# Designing a minibinder for an SMI1/KNR4 family protein

The target is an SMI1/KNR4 family protein from Pseudomonadota.

Target sequence: MKIKLNEGSHASDFDIDTLQKKVGVPLTPEFLEFVRNNDGSKPETNIFKVNESIESGVNGFIPVRLIIREMSNIENLPENAFPVAWAEGGNYIFIDQGIGGSVYFWDHEQPENIFKLADGFSQFIDLIDPFDTGSIKLKPNQVKKAWIDPDFLKTIQST

Starting binder: MSRESVREIELEIDREGISIQALPEFLKERMEELFREYEITVHVEELTRDDVLVLFQLRRRERHR

In silico complex, binder last:
């Protein structure tokens, strides 16, 4: 596992069994292995690509005991799916056990547009990167409004 | 000067899919490239899904000679 995780704990067998009964199918070994020692952990490197144009961040992995609670916040969650992480902006990352444990991004502002991130949980974990500022581009037209301290502006304009 | 000067720049930016968590470090690096004589602190506040308010605080670096 390439990423460093902080604040990880051990998911209990009771909480895992409760989640599995709610999901309705067996949980994958990849996920179960992760929560054995990394339950509720926060990644130090936390950025992932949603698609070619959009990136997001993992705020933290949801403790197994809280996953069922978080399901109520996710409109249109597939039948055998469950959230595994909080993402930026009130969004979620979920695993769909009905599609072989593939991993998806859920956007609370566009709940009908579910974005596939990976074919499995371990693959998703491998996609989480540190801040790669070299790949980020900010175009001039992205600046909608600007205010510059007038005294500082004078400094910039002087030779 | 009576005290250390802190200069400010405030931008409203359409982030166009850049991670909000990545923005402070990215913006700090880009601004320090433009204002090499300044140490820059960046604060980012989410206004909407796509728009962020960014405050840059610029403090002149001390140069040795």
């Amino acid at each position: 596992m390439k990423i460093k995780l902080n604040e990880g704990s051990h998911a209990s067998d009771f909480d895992i069994d409760t989640l599995q009964k709610k999901v309705g199918v067996p949980l994958t070994p990849e996920f179960l292995e992760f929560v054995r020692n990394n339950d509720g952990s926060k990644p130090e490197t936390n950025i992932f690509k949603v698609n070619e144009s959009i990136e997001s961040g993992v705020n933290g992995f949801i403790p197994v005991r809280l996953i069922i609670r978080e399901m109520s916040n996710i409109e249109n969650l597939p039948e055998n799916a469950f959230p595994v992480a909080w993402a930026e902006g009130g969004n979620y990352i979920f695993i769909d056990q009905g599609i072989g444990g593939s991993v998806y991004f859920w956007d609370h502002e566009q709940p009908e547009n579910i974005f596939k991130l990976a074919d499995g949980f371990s693959q998703f974990i491998d996609l989480i990167d540190p801040f790669d500022t070299g790949s980020i581009k900010l175009k001039p037209n992205q600046v909608k409004k600007a205010w510059i301290d007038p005294d500082f502006l004078k400094t910039i304009q002087s030779t | 000067m009576s005290r250390e000067s802190v200069r400010e720049i405030e931008l409203e930016i359409d982030r166009e899919g850049i991670s909000i968590q990545a923005l402070p470090e990215f913006l700090k690096e880009r601004m320090e490239e433009l204002f090499r004589e300044y140490e820059i602190t960046v604060h980012v506040e989410e206004l909407t899904r796509d728009d962020v308010l960014v405050l840059f605080q610029l403090r002149r670096r001390e140069r040795h000679r």

All structures and binding outcomes here are computed predictions that have not been tested in the lab.

## 1. Glu16Gly and Gln21Asn

Problem: What happens when the starting binder takes Glu16Gly in a loop and Gln21Asn in its helix?

Solution: Predicted binding is weaker, so the starting design remains the template, the best design so far. Binder Glu16 originally rests against target Gln142, while Gln21 hydrogen-bonds to the target's Asn46, Asn59 and Glu88. A shorter amide might struggle to reach those partners, but this candidate cannot be placed reliably, leaving the cause uncertain.

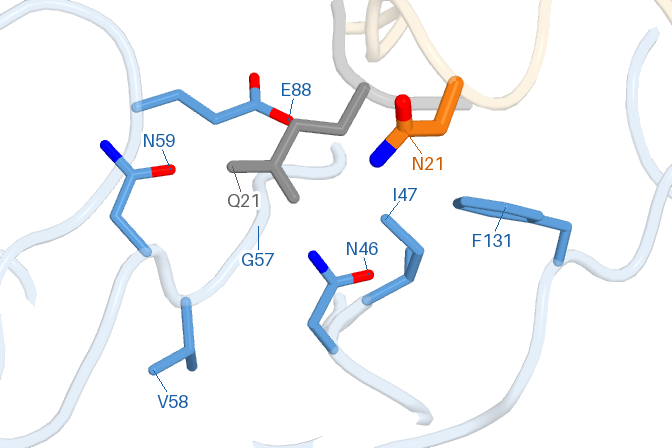
Gln21Asn overlaid on the earlier pose near target Asn46, Asn59 and Glu88, with the old side chain gray, the new one orange and target residues blue. The close-ups each come from a single predicted structure, whose polar contacts are dashed; the description keeps to bonds found in a majority of the models.

## 2. Arg7Tyr and Glu10Thr

Problem: How do Arg7Tyr and Glu10Thr, both in the binder's first strand, affect the prediction?

Solution: The candidate comes out ahead and becomes the template. Where Arg7 lay against target Phe152, Tyr7 also reaches target Asp149 and Asp151, plausibly because its ring offers a broad packing surface. Thr10 keeps the backbone hydrogen bond to target Trp147 but gives up glutamate's packing there. The contacts point toward the tyrosine, though neither substitution is tested alone.

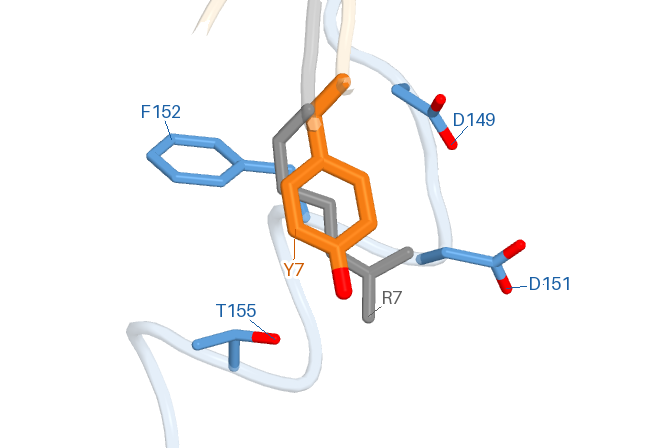
Arg7Tyr beside target Asp149, Asp151, Phe152 and Thr155.

## 3. Glu8Pro, Ser19Ala and Arg59Gln

Problem: What follows from Glu8Pro in the first strand, Ser19Ala just before the helix and Arg59Gln in the third strand?

Solution: Predicted binding is about the same, and the template stays. Pro8 retains the backbone bond to target Asp149 and adds contact with target Phe152. Ala19, lacking a hydroxyl, trades a hydrogen bond to target Glu88 for packing against target Ile47. Binder position 59 remains off the interface, while Tyr7 loses its packing, so gains and losses may cancel.

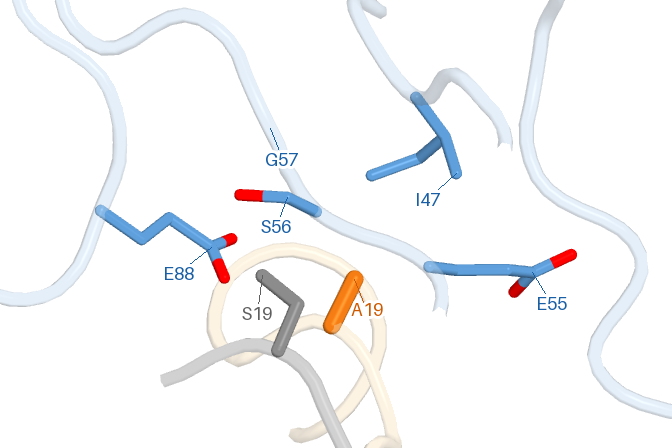
Ser19Ala among target Ile47, Glu55, Ser56 and Glu88.

## 4. Gln21Ser, Glu46Ser and Arg49Ser

Problem: How does the binder fare with Gln21Ser in the helix, Glu46Ser in the second strand and Arg49Ser in the following loop?

Solution: It falls behind in the prediction and is set aside. Ser21 touches target Ile47 but makes none of glutamine's hydrogen bonds, and Ser49 loses arginine's salt bridges to target Asp107 and Glu109. Binder position 46 has no lasting contact either way. Binder Gly17 and Ser19 also lose their bonds to target Glu55 and Glu88, suggesting a wider loosening around the start of the helix.

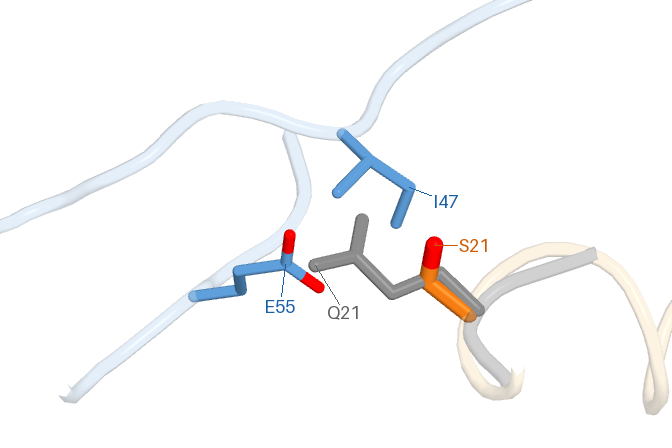
Gln21Ser near target Ile47 and Glu55, with the old binder overlaid on the new pose.

## 5. Glu16Gly and Gln21Ser

Problem: What if Gln21Ser is paired with the loop substitution Glu16Gly?

Solution: The prediction hardly moves, and neither is kept. Gly16 only grazes target Gln142, where glutamate packed. Ser21 loses the bond to target Asn59 but hydrogen-bonds to target Asn46 and Glu88. A small hydroxyl can apparently stand in for glutamine when those links survive, which they do not in candidate 4.

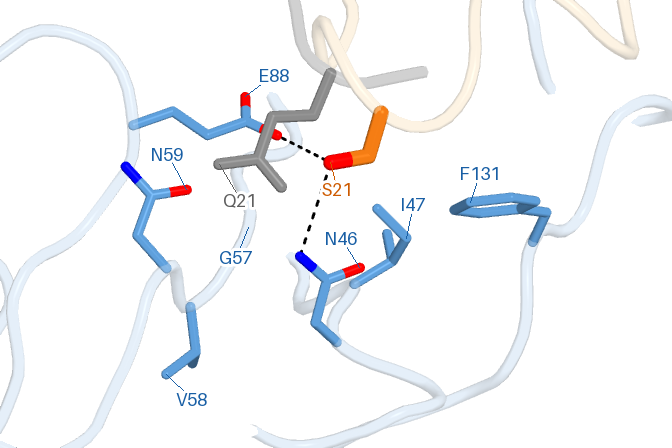
Gln21Ser with target Asn46, Asn59, Glu88 and Phe131.

## 6. Thr10Arg and Ser19Ala

Problem: What comes of combining Thr10Arg in the first strand with Ser19Ala in the loop?

Solution: Predicted binding stays level, so the template is unchanged. Arg10 keeps the backbone bond to target Trp147 and lays its long side chain against that residue, a common pairing for arginine and an aromatic ring. Ala19 again exchanges the bond to target Glu88 for contact with target Ile47. Together these changes bring no clear advantage.

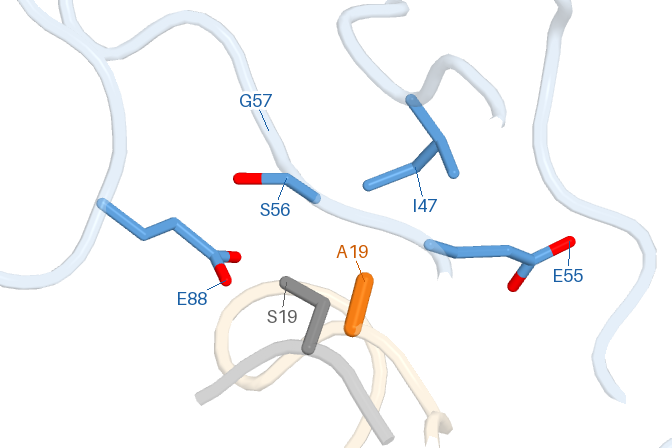
Ser19Ala next to target Ile47, Glu55, Ser56 and Glu88.

## 7. Glu8Gln and Ala22Glu

Problem: Where do Glu8Gln in the first strand and Ala22Glu in the helix leave the design?

Solution: Predicted binding weakens, and both are dropped. In the template, Glu8 bonds through its backbone to target Asp149, and Ala22 nestles against target Ile47 and Phe131. A larger, charged side chain probably suits that nonpolar spot poorly, but the candidate yields no trustworthy arrangement in which to check this.

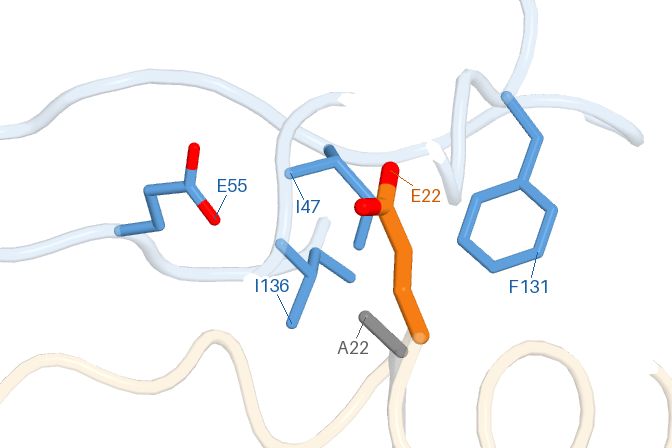
Ala22Glu overlaid on the earlier pose, near target Ile47, Glu55, Phe131 and Ile136.

## 8. Glu16Gly and Pro24Lys

Problem: What does the loop substitution Glu16Gly do alongside Pro24Lys in the helix?

Solution: Predicted binding is stronger, making this the new template. The contacts offer little explanation. Gly16 gives up packing against target Gln142, and position 24 has no stable target contact before or after. Binder Leu23 meets target Leu138 as binder Ile13 leaves it. Replacing proline may let the helix settle differently, which would fit Glu16Gly bringing no gain in its earlier pairings.

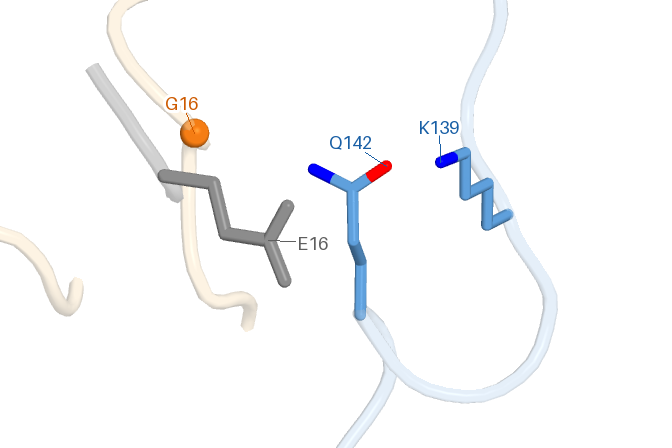
Glu16Gly near target Lys139 and Gln142.

## 9. Glu8Pro, Thr10Arg and Gln21Ser

Problem: How does this template respond to Glu8Pro and Thr10Arg in the first strand, plus Gln21Ser in the helix?

Solution: The prediction is roughly a tie, and nothing carries forward. Pro8 and Arg10 both lean on target Trp147 while preserving their backbone bonds. Ser21 adds hydrogen bonds to target Asn46 and Glu88, but binder Ser19 loses its own bond to Glu88. The polar network seems to rearrange without an overall benefit.

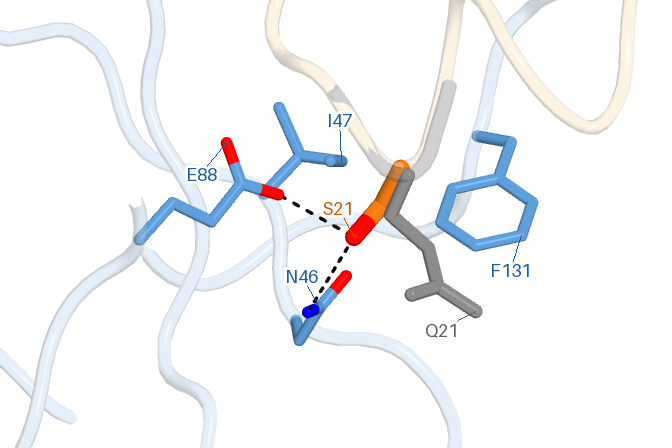
Gln21Ser among target Asn46, Ile47, Glu88 and Phe131.

## 10. Leu27Trp and Phe35Arg

Problem: What is the effect of Leu27Trp in the helix and Phe35Arg in the loop after it?

Solution: The candidate comes out behind in the prediction and is discarded. Trp27 presses against target Leu138, which leucine only brushed, but Arg35 abandons phenylalanine's contacts with target Phe152 and Ile156. Losing that hydrophobic cover likely outweighs the new packing. Binder Glu46 also sits near target Glu109, a possible source of repulsion.

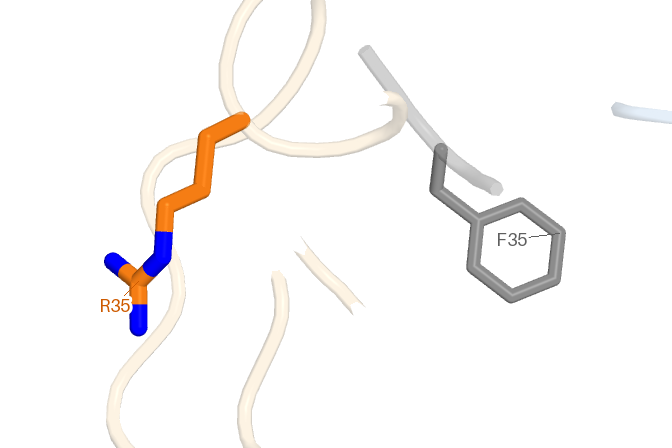
Phe35Arg with the old binder overlaid on the new pose and no target residue near enough to draw.

## 11. Thr10Arg and Arg49Ser

Problem: What changes with Thr10Arg in the first strand and Arg49Ser in the loop after the second?

Solution: Predicted binding is essentially unchanged, as is the template. Arg10 again adds packing against target Trp147. At binder position 49, a salt bridge to target Asp107 gives way to side-chain and backbone hydrogen bonds with target Glu109. This acidic patch seems to accept a neutral hydrogen-bond donor in place of a positive charge.

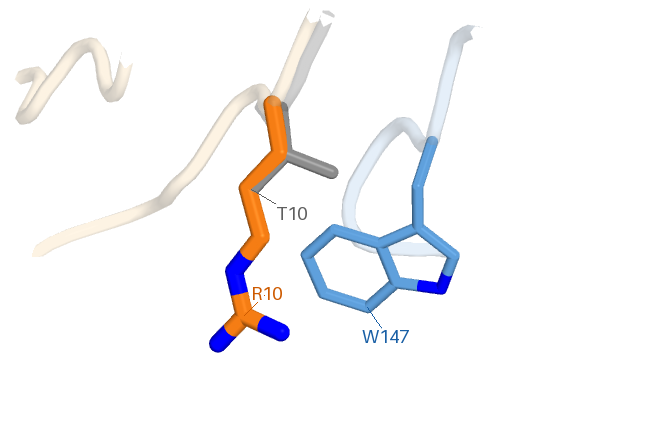
Thr10Arg beside target Trp147.

## 12. Glu8Ser and Ala22Gly

Problem: How do the smaller side chains of Glu8Ser in the first strand and Ala22Gly in the helix perform?

Solution: They give weaker predicted binding and are not kept. Ser8 preserves the backbone bond to target Asp149, and Gly22, like alanine in this template, only skims the target. However, binder Leu23 and Phe26 lose contact with target Leu138, and Ser19 loses its bond to target Glu88. Glycine's flexibility may unsettle the helix, although its effect is not isolated.

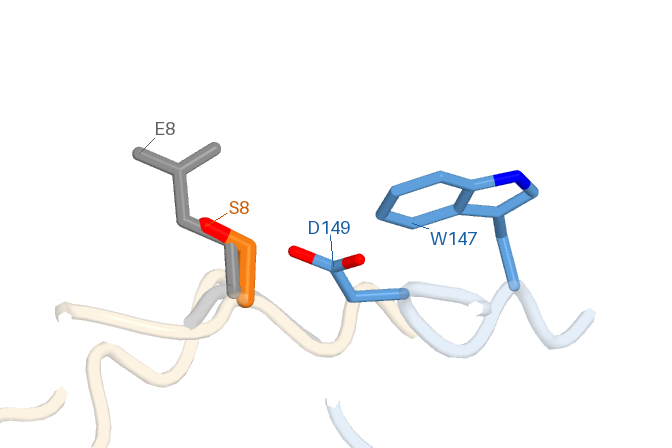
Glu8Ser with target Trp147 and Asp149.

## 13. Glu8Lys and Ile13Gln

Problem: What happens when the first strand takes Glu8Lys and Ile13Gln?

Solution: Predicted binding is far weaker, and the template stands. Glu8 had paired its backbone with target Asp149, while Ile13 lay lightly against target Gln142 and Val143. No dependable complex emerges for the candidate. Either the charge reversal or the loss of a strand-favoring hydrophobic residue could disturb the pairing, and the two cannot be separated here.

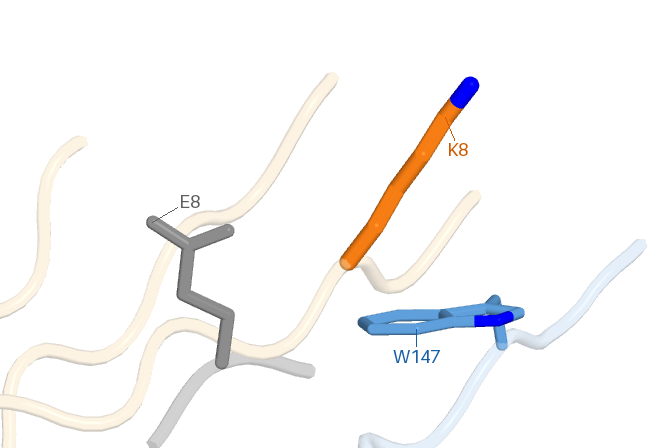
Glu8Lys overlaid on the earlier pose, beside target Trp147.

## 14. Thr10Arg, Val42Ala and Glu46Ser

Problem: What does Thr10Arg yield when joined by Val42Ala and Glu46Ser in the second strand?

Solution: This candidate moves ahead in the prediction, and all three enter the template. Arg10 adds its packing against target Trp147, and binder Arg15 gains a hydrogen bond to the backbone of target Glu55. Binder position 42 stays off the interface, while position 46 still just brushes target Gly89. Earlier Arg10 candidates only tied, so the accompanying substitutions probably matter, perhaps by removing negative charge near an acidic surface.

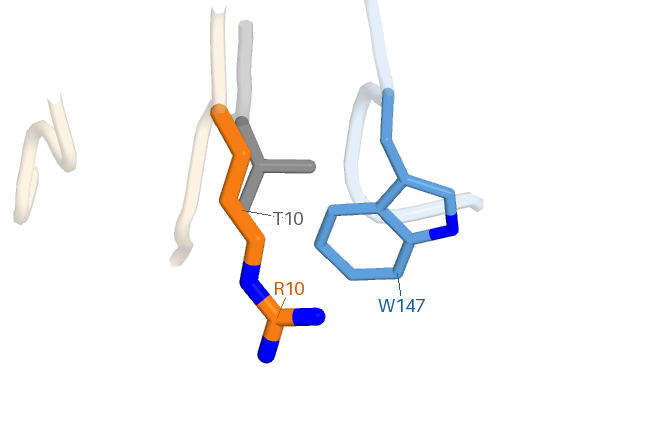
Thr10Arg and the neighboring target Trp147.

## 15. Ile9Lys and Phe35Ala

Problem: How does the design respond to Ile9Lys in the first strand and Phe35Ala after the helix?

Solution: It lands far behind in the prediction, and neither is adopted. In the template, Ile9 contacts target Ile148 and Phe152, and Phe35 covers target Phe152 and Ile156. The candidate's placement is too uncertain to read, but adding a charge and removing a ring would plausibly break up this shared hydrophobic cluster.

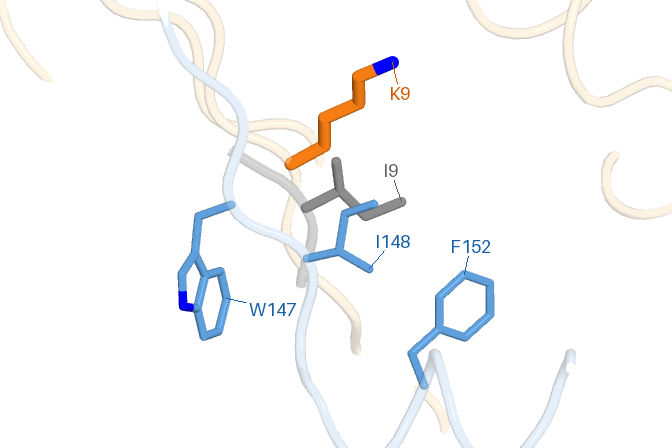
Ile9Lys overlaid on the earlier pose, with target Trp147, Ile148 and Phe152.

## 16. Leu11Tyr and Phe26Val

Problem: What results from Leu11Tyr in the first strand and Phe26Val in the helix?

Solution: Predicted binding is weaker, so the template holds. Tyr11 keeps leucine's contact with target Ala146 and adds target Val143. Val26 touches the same target residues as phenylalanine, Thr133, Ile136 and Leu138, while binder Glu29 stops packing against Thr133. These contacts do not clearly explain the decline, though valine offers less surface and is less suited to helices.

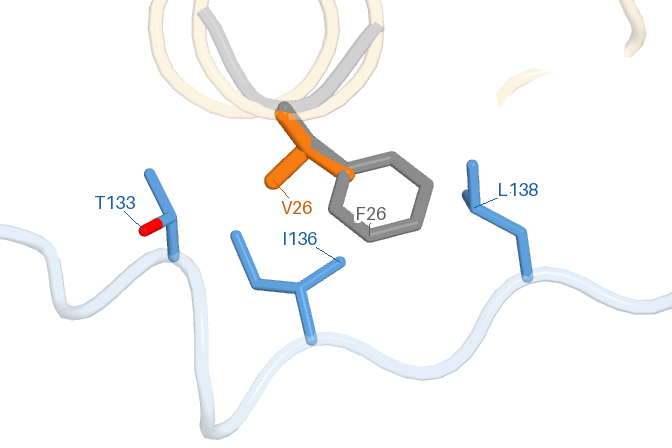
Phe26Val facing target Thr133, Ile136 and Leu138.

## 17. Thr41Val and Arg49Ser

Problem: What if Thr41Val in the second strand accompanies the loop substitution Arg49Ser?

Solution: The pair strengthens predicted binding and joins the template. Arg49 had hydrogen-bonded to target Gln110 and, through its backbone, to target Glu109. Ser49 keeps that backbone bond and engages both target Asp107 and Glu109 with its side chain. Val41, like threonine, makes no lasting target contact but may stabilize the binder's sheet. Given candidates 4 and 11, any benefit from serine appears to depend on its surroundings.

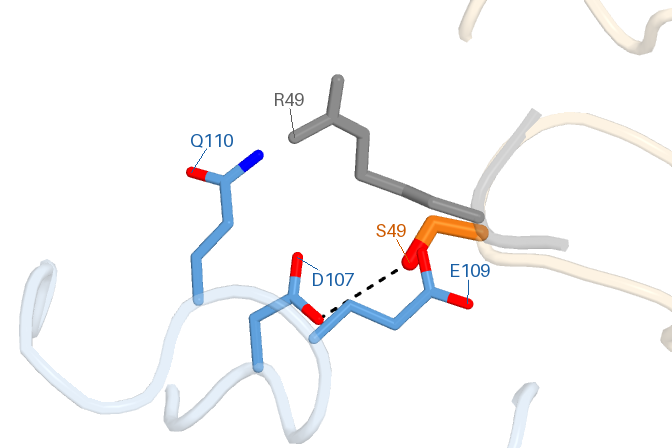
Arg49Ser near target Asp107, Glu109 and Gln110.

## 18. Glu12Asp and Ser19Asp

Problem: What do Glu12Asp in the first strand and Ser19Asp before the helix do?

Solution: Predicted binding becomes far weaker, and both are rejected. Asp12 preserves the backbone bonds to target Lys144 and Lys145. Asp19, however, loses serine's contacts with target Glu55, Ser56 and Glu88. The binder shifts, and its Arg15, Gly17 and Ile20 lose their hydrogen bonds too. Repulsion between the new Asp19 and the target's glutamates is the likeliest explanation.

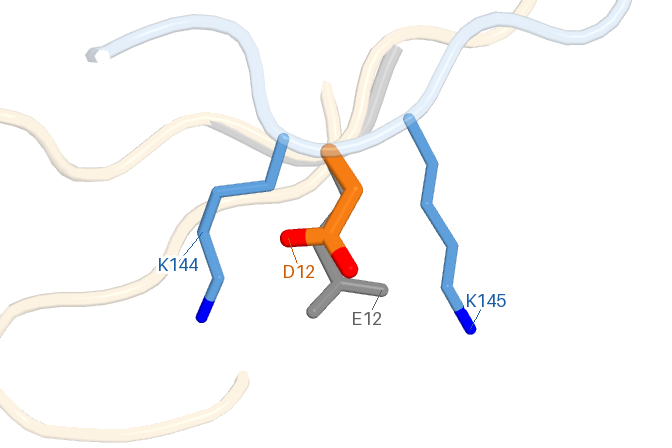
Glu12Asp beside target Lys144 and Lys145, with the old binder overlaid on the new pose.

## What this target wants from a binder

Candidate 17 is the best design overall, with far stronger predicted binding than the start. It carries Arg7Tyr, Glu10Arg (by way of threonine), Glu16Gly, Pro24Lys, Thr41Val, Val42Ala, Glu46Ser and Arg49Ser.

Final binder: MSRESVYEIRLEIDRGGISIQALKEFLKERMEELFREYEIVAHVESLTSDDVLVLFQLRRRERHR

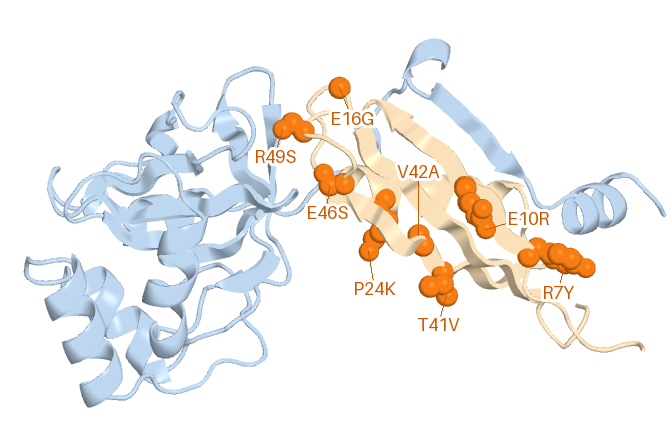
The final complex, with the target pale blue, the binder pale orange and side chains that differ from the start as orange spheres.

The predictions favor a binder strand whose backbone, at positions 8, 10, 12 and 14, pairs with the target between Gln142 and Asp149. Next to it, hydrophobic and aromatic binder side chains (Tyr7, Ile9, Phe35, Tyr38 and Leu58) gather around target Phe152, while the long Arg10 lies against target Trp147.

On the binder's helix, they favor a small Ala22 against target Phe131, with the bulkier Leu23 and Phe26 covering the area around target Leu138. The acidic patches suit neutral hydrogen-bonding residues: binder Ser19 and Gln21 near target Glu88, and binder Ser49 near target Asp107 and Glu109. Alanine at 19 and serine at 21 are tolerated in some combinations.

Because every candidate combines substitutions, the warnings are inferences. The predictions argue most strongly against negative charge at binder position 19, stripping hydrophobic side chains from 9 and 35, and pairing lysine at 8 with glutamine at 13. They also disfavor candidates with glutamate or glycine at 22, asparagine at 21, or tyrosine at 11 together with valine at 26.